The target was a GNAT-family acetyltransferase domain from Acetanaerobacterium elongatum: MIIENLQVAEPSQLEMVWDIFTRAVVQMNSIGINQWDELYPDKAILLEDIQKQQLYIFSVDDQPAACAVLNEEQSEEYREVQWQYTNGRIAVIHRVCVDPRLQNRGIAKKLLVQVEELFKRQGYTSVRLDAFSQNPYSNRLYHGAGYVARGEIFFRKGKFYCYEKLL

The starting design was a 79-residue minibinder: MESLREAKEILERLLAELEEEGYVDFSYFNRNLVEISLFLDKMGKMELSEEDRRILEEAKEIYREVIRRYKERIRELRR

Backbone model:
Amino acid sequence: MIIENLQVAEPSQLEMVWDIFTRAVVQMNSIGINQWDELYPDKAILLEDIQKQQLYIFSVDDQPAACAVLNEEQSEEYREVQWQYTNGRIAVIHRVCVDPRLQNRGIAKKLLVQVEELFKRQGYTSVRLDAFSQNPYSNRLYHGAGYVARGEIFFRKGKFYCYEKLL
Amino acid sequence: MESLREAKEILERLLAELEEEGYVDFSYFNRNLVEISLFLDKMGKMELSEEDRRILEEAKEIYREVIRRYKERIRELRR
């Protein structure tokens, strides 16, 4: 029986979280997906996310496999997007990262299912996120999970697609 | 990090540096912010005198402002 869980990270887990992100950055860069670099994600910012109890670790059989930052913070660029789900409480998913040593096991999809269930339990009515346009894996993930693209925004690394989903 | 007063003094210095225009040494900030954040978290789980508890809360307040401004500087570099 495979046991999966999603738990809030503790400060003592910072190095393990940082190792996952570091491996993911190296892996993405090696295949030409340059959405992250040494300036972002920043270790001090990840620690702040942990201190705010907003960074979650997804584990499979007690092995950490992925991370995500979950909150209500929207980039200023989101104001230019024509969102359809504007009523109720809106959750935002940031910094989704799967340990590349565990890739091709459906980890990101399993994480997303549990995140959405968590959001429902917490009373959120919809979810927003953005995904780097040059990352086909994340875009395929969100499209396949029923997210709808509503617009584009631009950051230093380029174009990001903005998605939403009604919970 | 040896004391809450030292942590607070370092945070005040970091805040002053962020309020100045110019270069930000991200490696230096990262090391201090991570060390101080973990130290303040550890101290918050200890039984403290009233004086030390007050200093801890003051340091936490400064830390939040330092992090907020630090995030703004990173965001500016990324845009």

The site on the target centered on a helical stretch bearing Lys43, Ala44, Ile45, Leu47, Glu48, Gln51 and Lys52, preceded by a loop with Leu39, Tyr40 and Asp42. Pro11, Leu14, Glu77, Arg156 and Lys157 completed this mix of hydrophobic and charged surface. All structures and binding effects here were predicted from computer models of the interface, and none was measured.

## Design 1: Arg78Asp

Arg78Asp was predicted to make the binder looser than the starting design, which remained the current lead. The mutation reversed a charge in the binder's C-terminal loop. Neither sequence could be placed reliably on the target, so no contact could account for the difference.

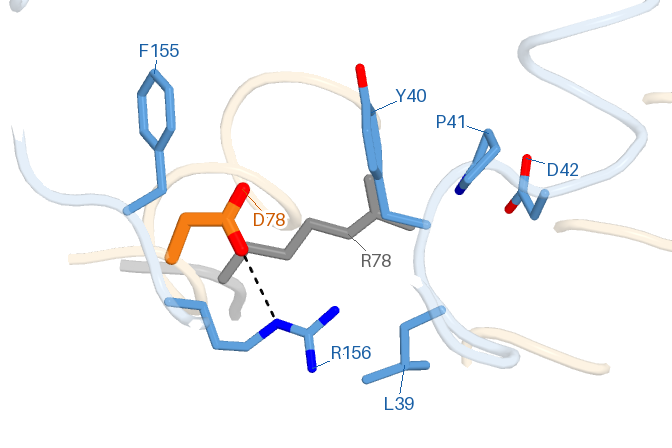
Arg78Asp near the target's Tyr40, Asp42 and Arg156, with the old side chain gray, the new one orange and target residues blue. Only one of the repeated predictions is pictured each time, with dashes for its possible hydrogen bonds; only those that persist from model to model count as bonds in the text.

## Design 2: Leu33Gln

The Leu33Gln variant was expected to show weaker binding than the current lead. Glutamine put a polar amide in place of a hydrocarbon side chain on the binder's second helix, but with the binding mode still uncertain, the cause stayed open.

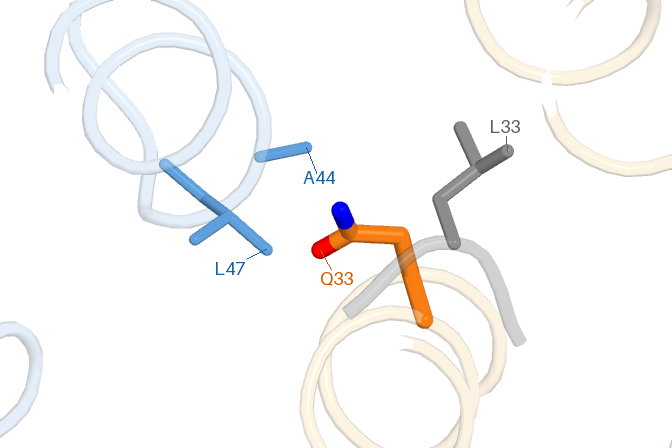
Leu33Gln with the target's Ala44 and Leu47.

## Design 3: Arg79Phe

With Arg79Phe, predicted binding decreased relative to the current lead. The binder's last residue exchanged its positive charge for an aromatic ring, and again there was no trustworthy placement from which to read contacts.

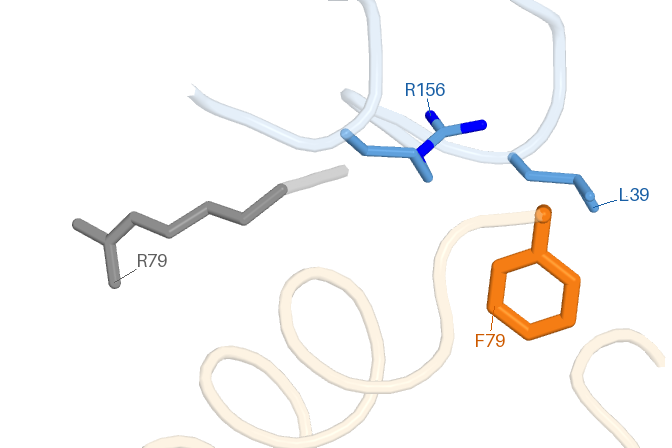
Arg79Phe near the target's Leu39 and Arg156, with the old binder laid onto the new pose.

## Design 4: Ile67Met

Ile67Met made the binder tighter in the model, and this design became the current lead. The complex now had a credible arrangement, with Met67, on the binder's third helix, resting against the target's Ile45 and Glu48. Methionine is longer and more flexible than isoleucine, which may have helped it reach that surface.

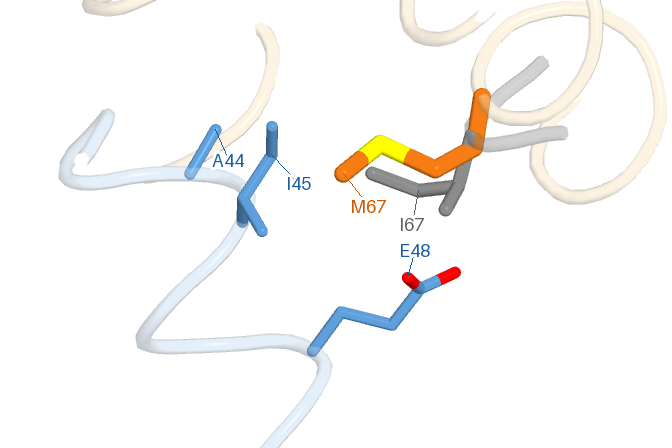
Ile67Met with the target's Ala44, Ile45 and Glu48.

## Design 5: Asn30Ser

The Asn30Ser variant was predicted to bind far more strongly than the current lead, and replaced it. On the binder's second helix, Asn30 had hydrogen-bonded to the target's Asp42. Serine kept that bond and also bonded to the backbone of the target's Ala44, suggesting that a short hydroxyl side chain fitted the start of the target helix better. The gain came even though the binder's Arg78 stopped packing against the target's Arg156.

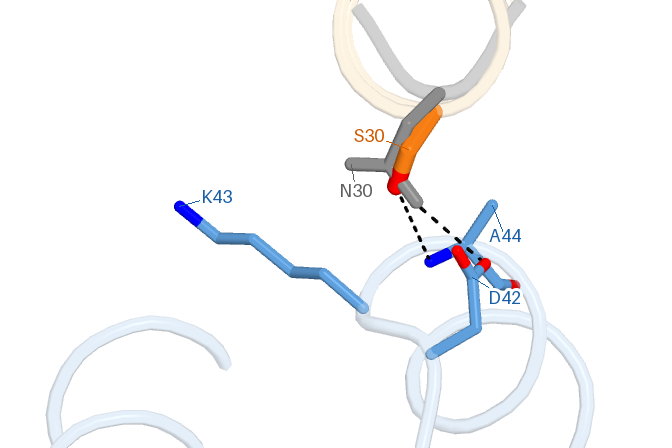
Asn30Ser with the target's Asp42, Lys43 and Ala44.

## Design 6: Ser30Thr

Once Ser30Thr was introduced, binding was expected to fall below that of the current lead. Threonine still hydrogen-bonded to the target's Asp42 and now pressed against Asp42 and Lys43, but it lost the bond to the Ala44 backbone. Its extra methyl group probably hindered the close approach available to serine, which was retained.

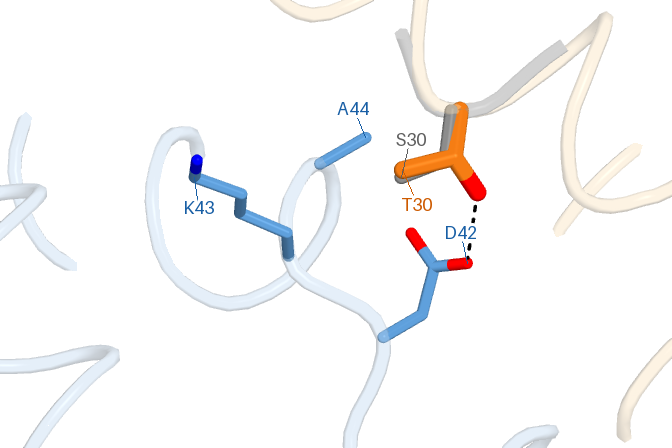
Ser30Thr with the target's Asp42, Lys43 and Ala44.

## Design 7: Lys71Leu

Lys71Leu gave a much looser binder than the current lead in the prediction. Lys71, on the third helix, had lain against the target's Ile45 and formed a salt bridge with Glu48, despite the like charge of Lys52 nearby. Leucine touched Ile45 and Glu48 but could not pair charges.

Elsewhere, the binder's Arg75 lost its salt bridge to the target's Glu77, Met67 left Ile45, and Ile74 traded Asp42 for Ile45. The lysine's charge pair had seemingly helped position the whole helix.

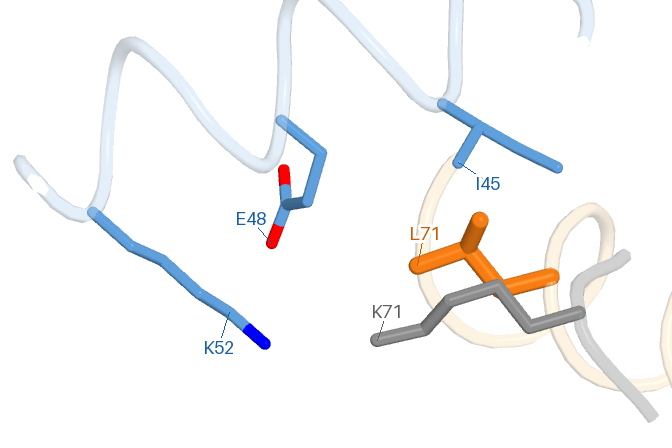
Lys71Leu with the target's Ile45, Glu48 and Lys52.

## Design 8: Lys71His

The Lys71His variant was expected to bind more weakly than the current lead, though the drop was smaller than with leucine. Histidine kept the packing on the target's Ile45 and hydrogen-bonded to Glu48, while the binder's Met67 again lost touch with Ile45. A hydrogen bond appeared to be only a partial substitute for the salt bridge, and Lys71 stayed.

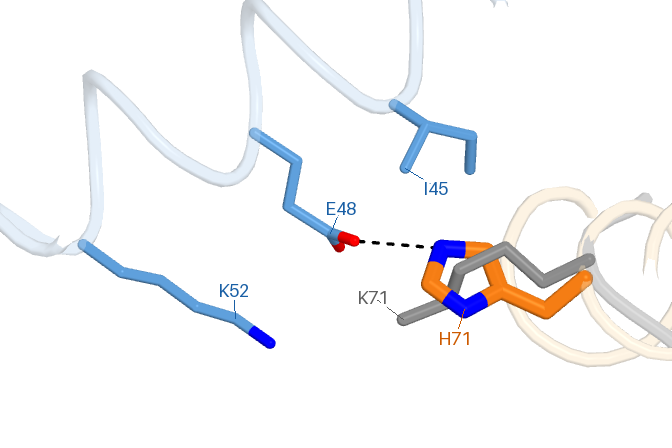
Lys71His with the target's Ile45, Glu48 and Lys52.

## Design 9: Val34Lys

With Val34Lys, computed binding decreased sharply relative to the current lead. Val34, on the second helix, had nestled against the target's Lys43, Ala44 and Leu47, whereas the variant could no longer be placed with confidence. A long, charged side chain was probably a poor match for this largely nonpolar spot beside another lysine.

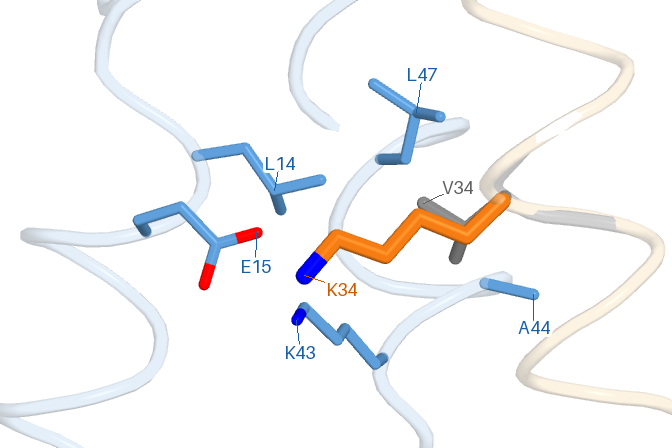
Val34Lys near the target's Leu14, Lys43, Ala44 and Leu47, with the variant laid onto the earlier design's pose.

## Design 10: Met46Glu

Met46Glu left the modelled binder neither tighter nor looser than the current lead, and was not carried forward. Neither side chain made lasting contact with the target from this binder loop, which likely explained why the added charge mattered so little.

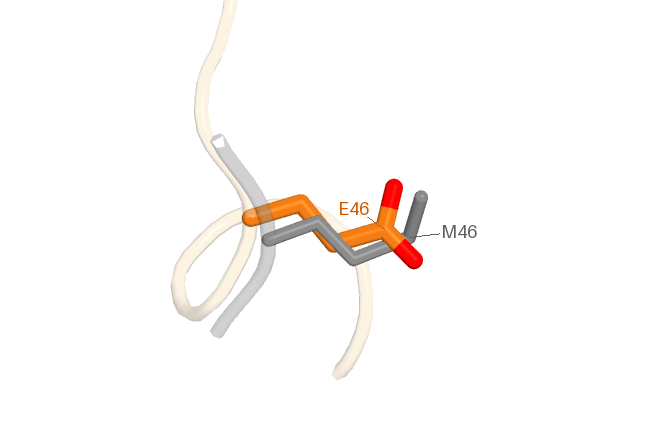
Met46Glu, with no target residue close enough to be drawn.

## Design 11: Asp41Glu and Leu77Ala

The variant carrying Asp41Glu and Leu77Ala was predicted to show stronger binding, and became the current lead. Asp41, on the second helix, had made no consistent contact, but the longer glutamate reached the target's Pro11 and hydrogen-bonded to Gln51. In the C-terminal loop, Ala77 kept leucine's backbone hydrogen bond to the target's Arg156.

The binder's Ile74 also picked up the target's Ile45, while Arg79 lost a backbone-to-backbone bond with Arg156. Because the mutations came together, neither could be credited alone.

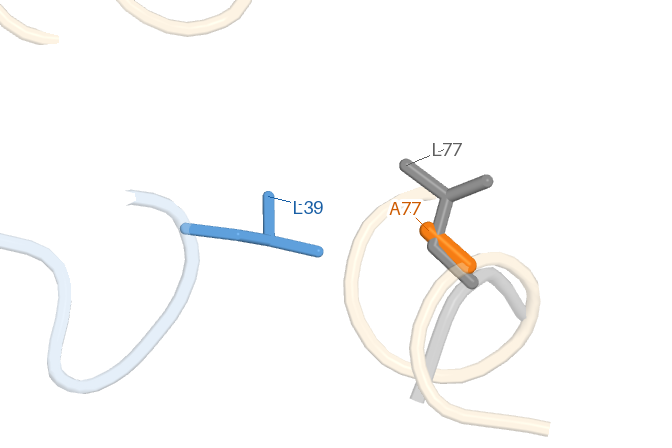
Leu77Ala with the target's Leu39.

## Design 12: Ala77Gly

After Ala77Gly, binding was expected to drop far below that of the current lead. The backbone bond to the target's Arg156 survived, so local contacts did not explain the result. Farther away, the binder's Ser30 lost its bond to the target's Ala44 backbone. Glycine may have made the tail too flexible, and alanine was kept.

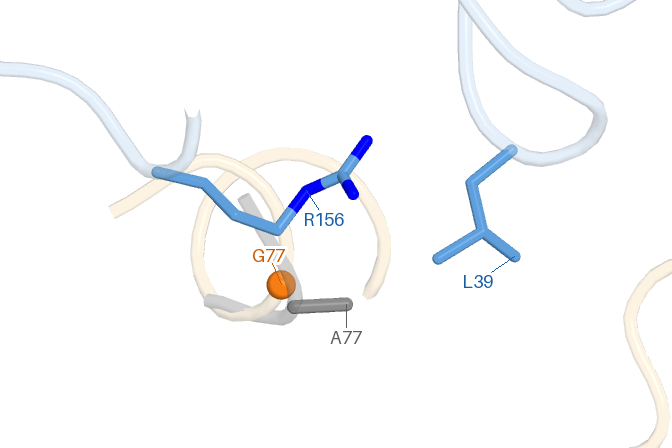
Ala77Gly with the target's Leu39 and Arg156.

## Design 13: Glu41Lys and Arg78Glu

Together, Glu41Lys and Arg78Glu made the predicted binding much looser than in the current lead. Lys41 only grazed the target's Pro11 and Gln51, without glutamate's hydrogen bond. Glu78 kept the backbone-to-backbone bond with the target's Arg156 and leaned on that residue, but gave up arginine's packing against Tyr40. Either charge reversal could have been responsible, and both were discarded.

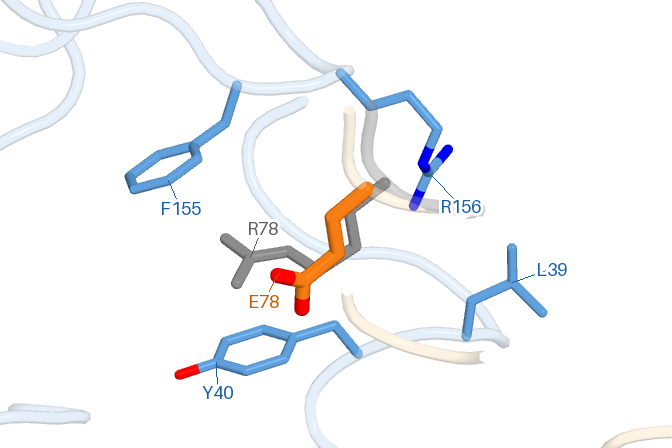
Arg78Glu with the target's Leu39, Tyr40, Phe155 and Arg156.

## Design 14: Ser37Ala

The Ser37Ala variant was expected to bind on par with the current lead, which kept its serine. On the second helix, Ser37 had hydrogen-bonded to the target's Gln51, whereas alanine sat against Leu47. A small nonpolar contact apparently served about as well as the polar one.

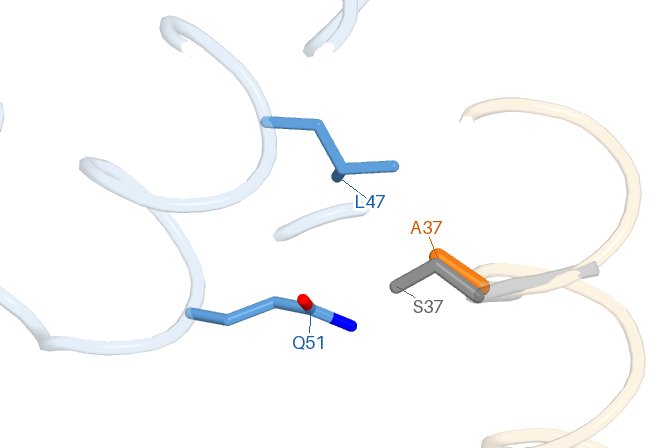
Ser37Ala with the target's Leu47 and Gln51.

## Design 15: Arg78Pro

With Arg78Pro, predicted binding increased, making this design the current lead. Proline gave up arginine's packing on the target's Tyr40, but its backbone still hydrogen-bonded to Arg156. The binder's Ile74 left the target's Ile45, packed against Tyr40 and gained a backbone bond to Arg156, while Ala77 lost its own.

Proline restricts the backbone and may have steadied the tail in this new arrangement. The binder's Ser30 also lost its bond to the target's Ala44 backbone, so that bond was evidently dispensable here.

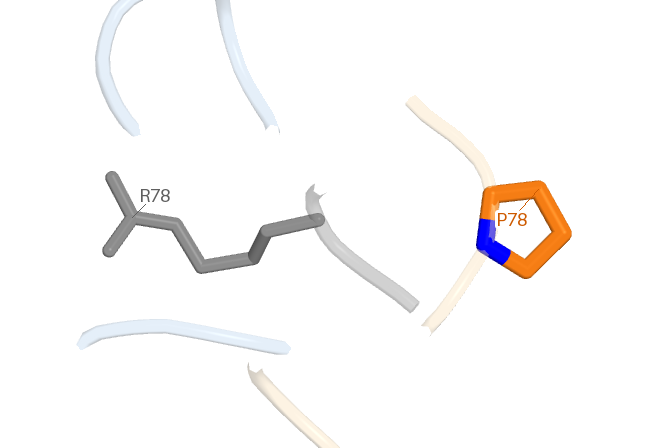
Arg78Pro, with the old binder laid onto the new pose and no target residue close enough to be drawn.

## Design 16: Val34Ala

Val34Ala was predicted to make the binder far looser than the current lead. Alanine reached only the target's Ala44, abandoning Lys43 and Leu47. The third helix suffered too, as Met67 came away from the target's Ile45 and Glu48, and Ile74 from Asp42. Taken with the lysine variant, this suggested that valine's size and nonpolar character helped seat both helices.

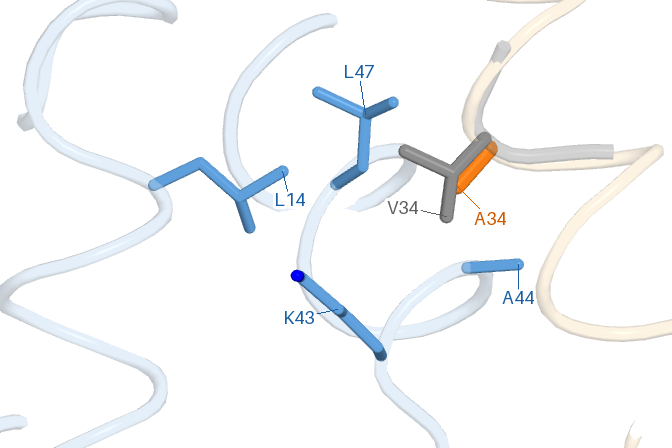
Val34Ala with the target's Leu14, Lys43, Ala44 and Leu47.

## Design 17: Ser37Tyr

The Ser37Tyr variant was expected to show much weaker binding than the current lead. Tyrosine lay against the target's Leu47 and Gln51 without serine's hydrogen bond. Since alanine had lost that bond at no apparent cost, the bulk of the ring was the likelier problem.

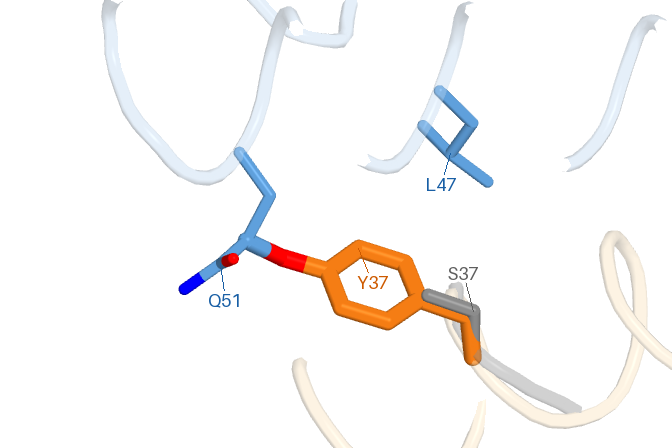
Ser37Tyr with the target's Leu47 and Gln51.

## What the predictions favored

The best design overall was design 15: MESLREAKEILERLLAELEEEGYVDFSYFSRNLVEISLFLEKMGKMELSEEDRRILEEAKEIYREVMRRYKERIREAPR

It carried Asn30Ser, Asp41Glu, Ile67Met, Leu77Ala and Arg78Pro. Unlike the starting design, it had a confidently modelled interface, and its predicted binding was far stronger.

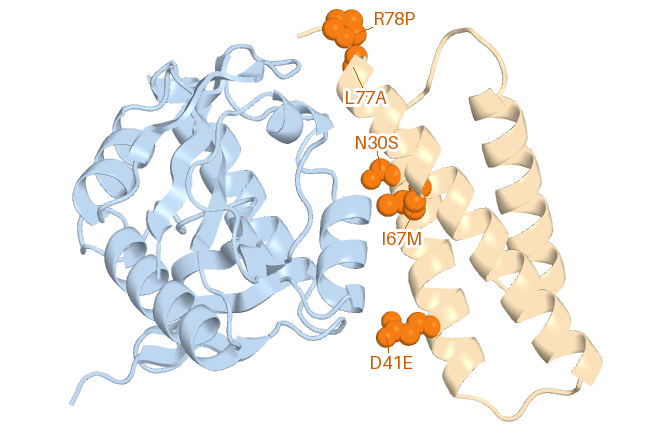
The final complex, with the target pale blue, the binder pale orange and the side chains that differ from the start as orange spheres.

On the binder's second helix, the predictions favored a small hydroxyl at position 30 for the target's Asp42, a medium-sized hydrophobic residue at 34 against Lys43, Ala44 and Leu47, and serine or alanine at 37. Glu41 reached the target's Pro11 and Gln51, though it was never tested alone. The binder's Phe26 and Leu38, never varied, packed against the target's Leu39 and Leu47, respectively.

On the third helix, they favored a flexible hydrophobic residue at 67 over the target's Ala44, Ile45 and Glu48, and a positive charge at 71 to pair with Glu48. Among the unchanged binder residues, Tyr70 hydrogen-bonded to the target's Asp42, Ile74 covered Tyr40 and Asp42, and Arg75 paired with Glu77. The tail, which met the target's Arg156 largely through backbone bonds, did best with alanine at 77 and proline at 78.

The changes that the predictions argued against most strongly were shrinking or charging the binder's position 34, putting a bulky ring at 37, replacing the lysine at 71 with a nonpolar residue, placing glycine at 77, and reversing the charges at 41 and 78 together.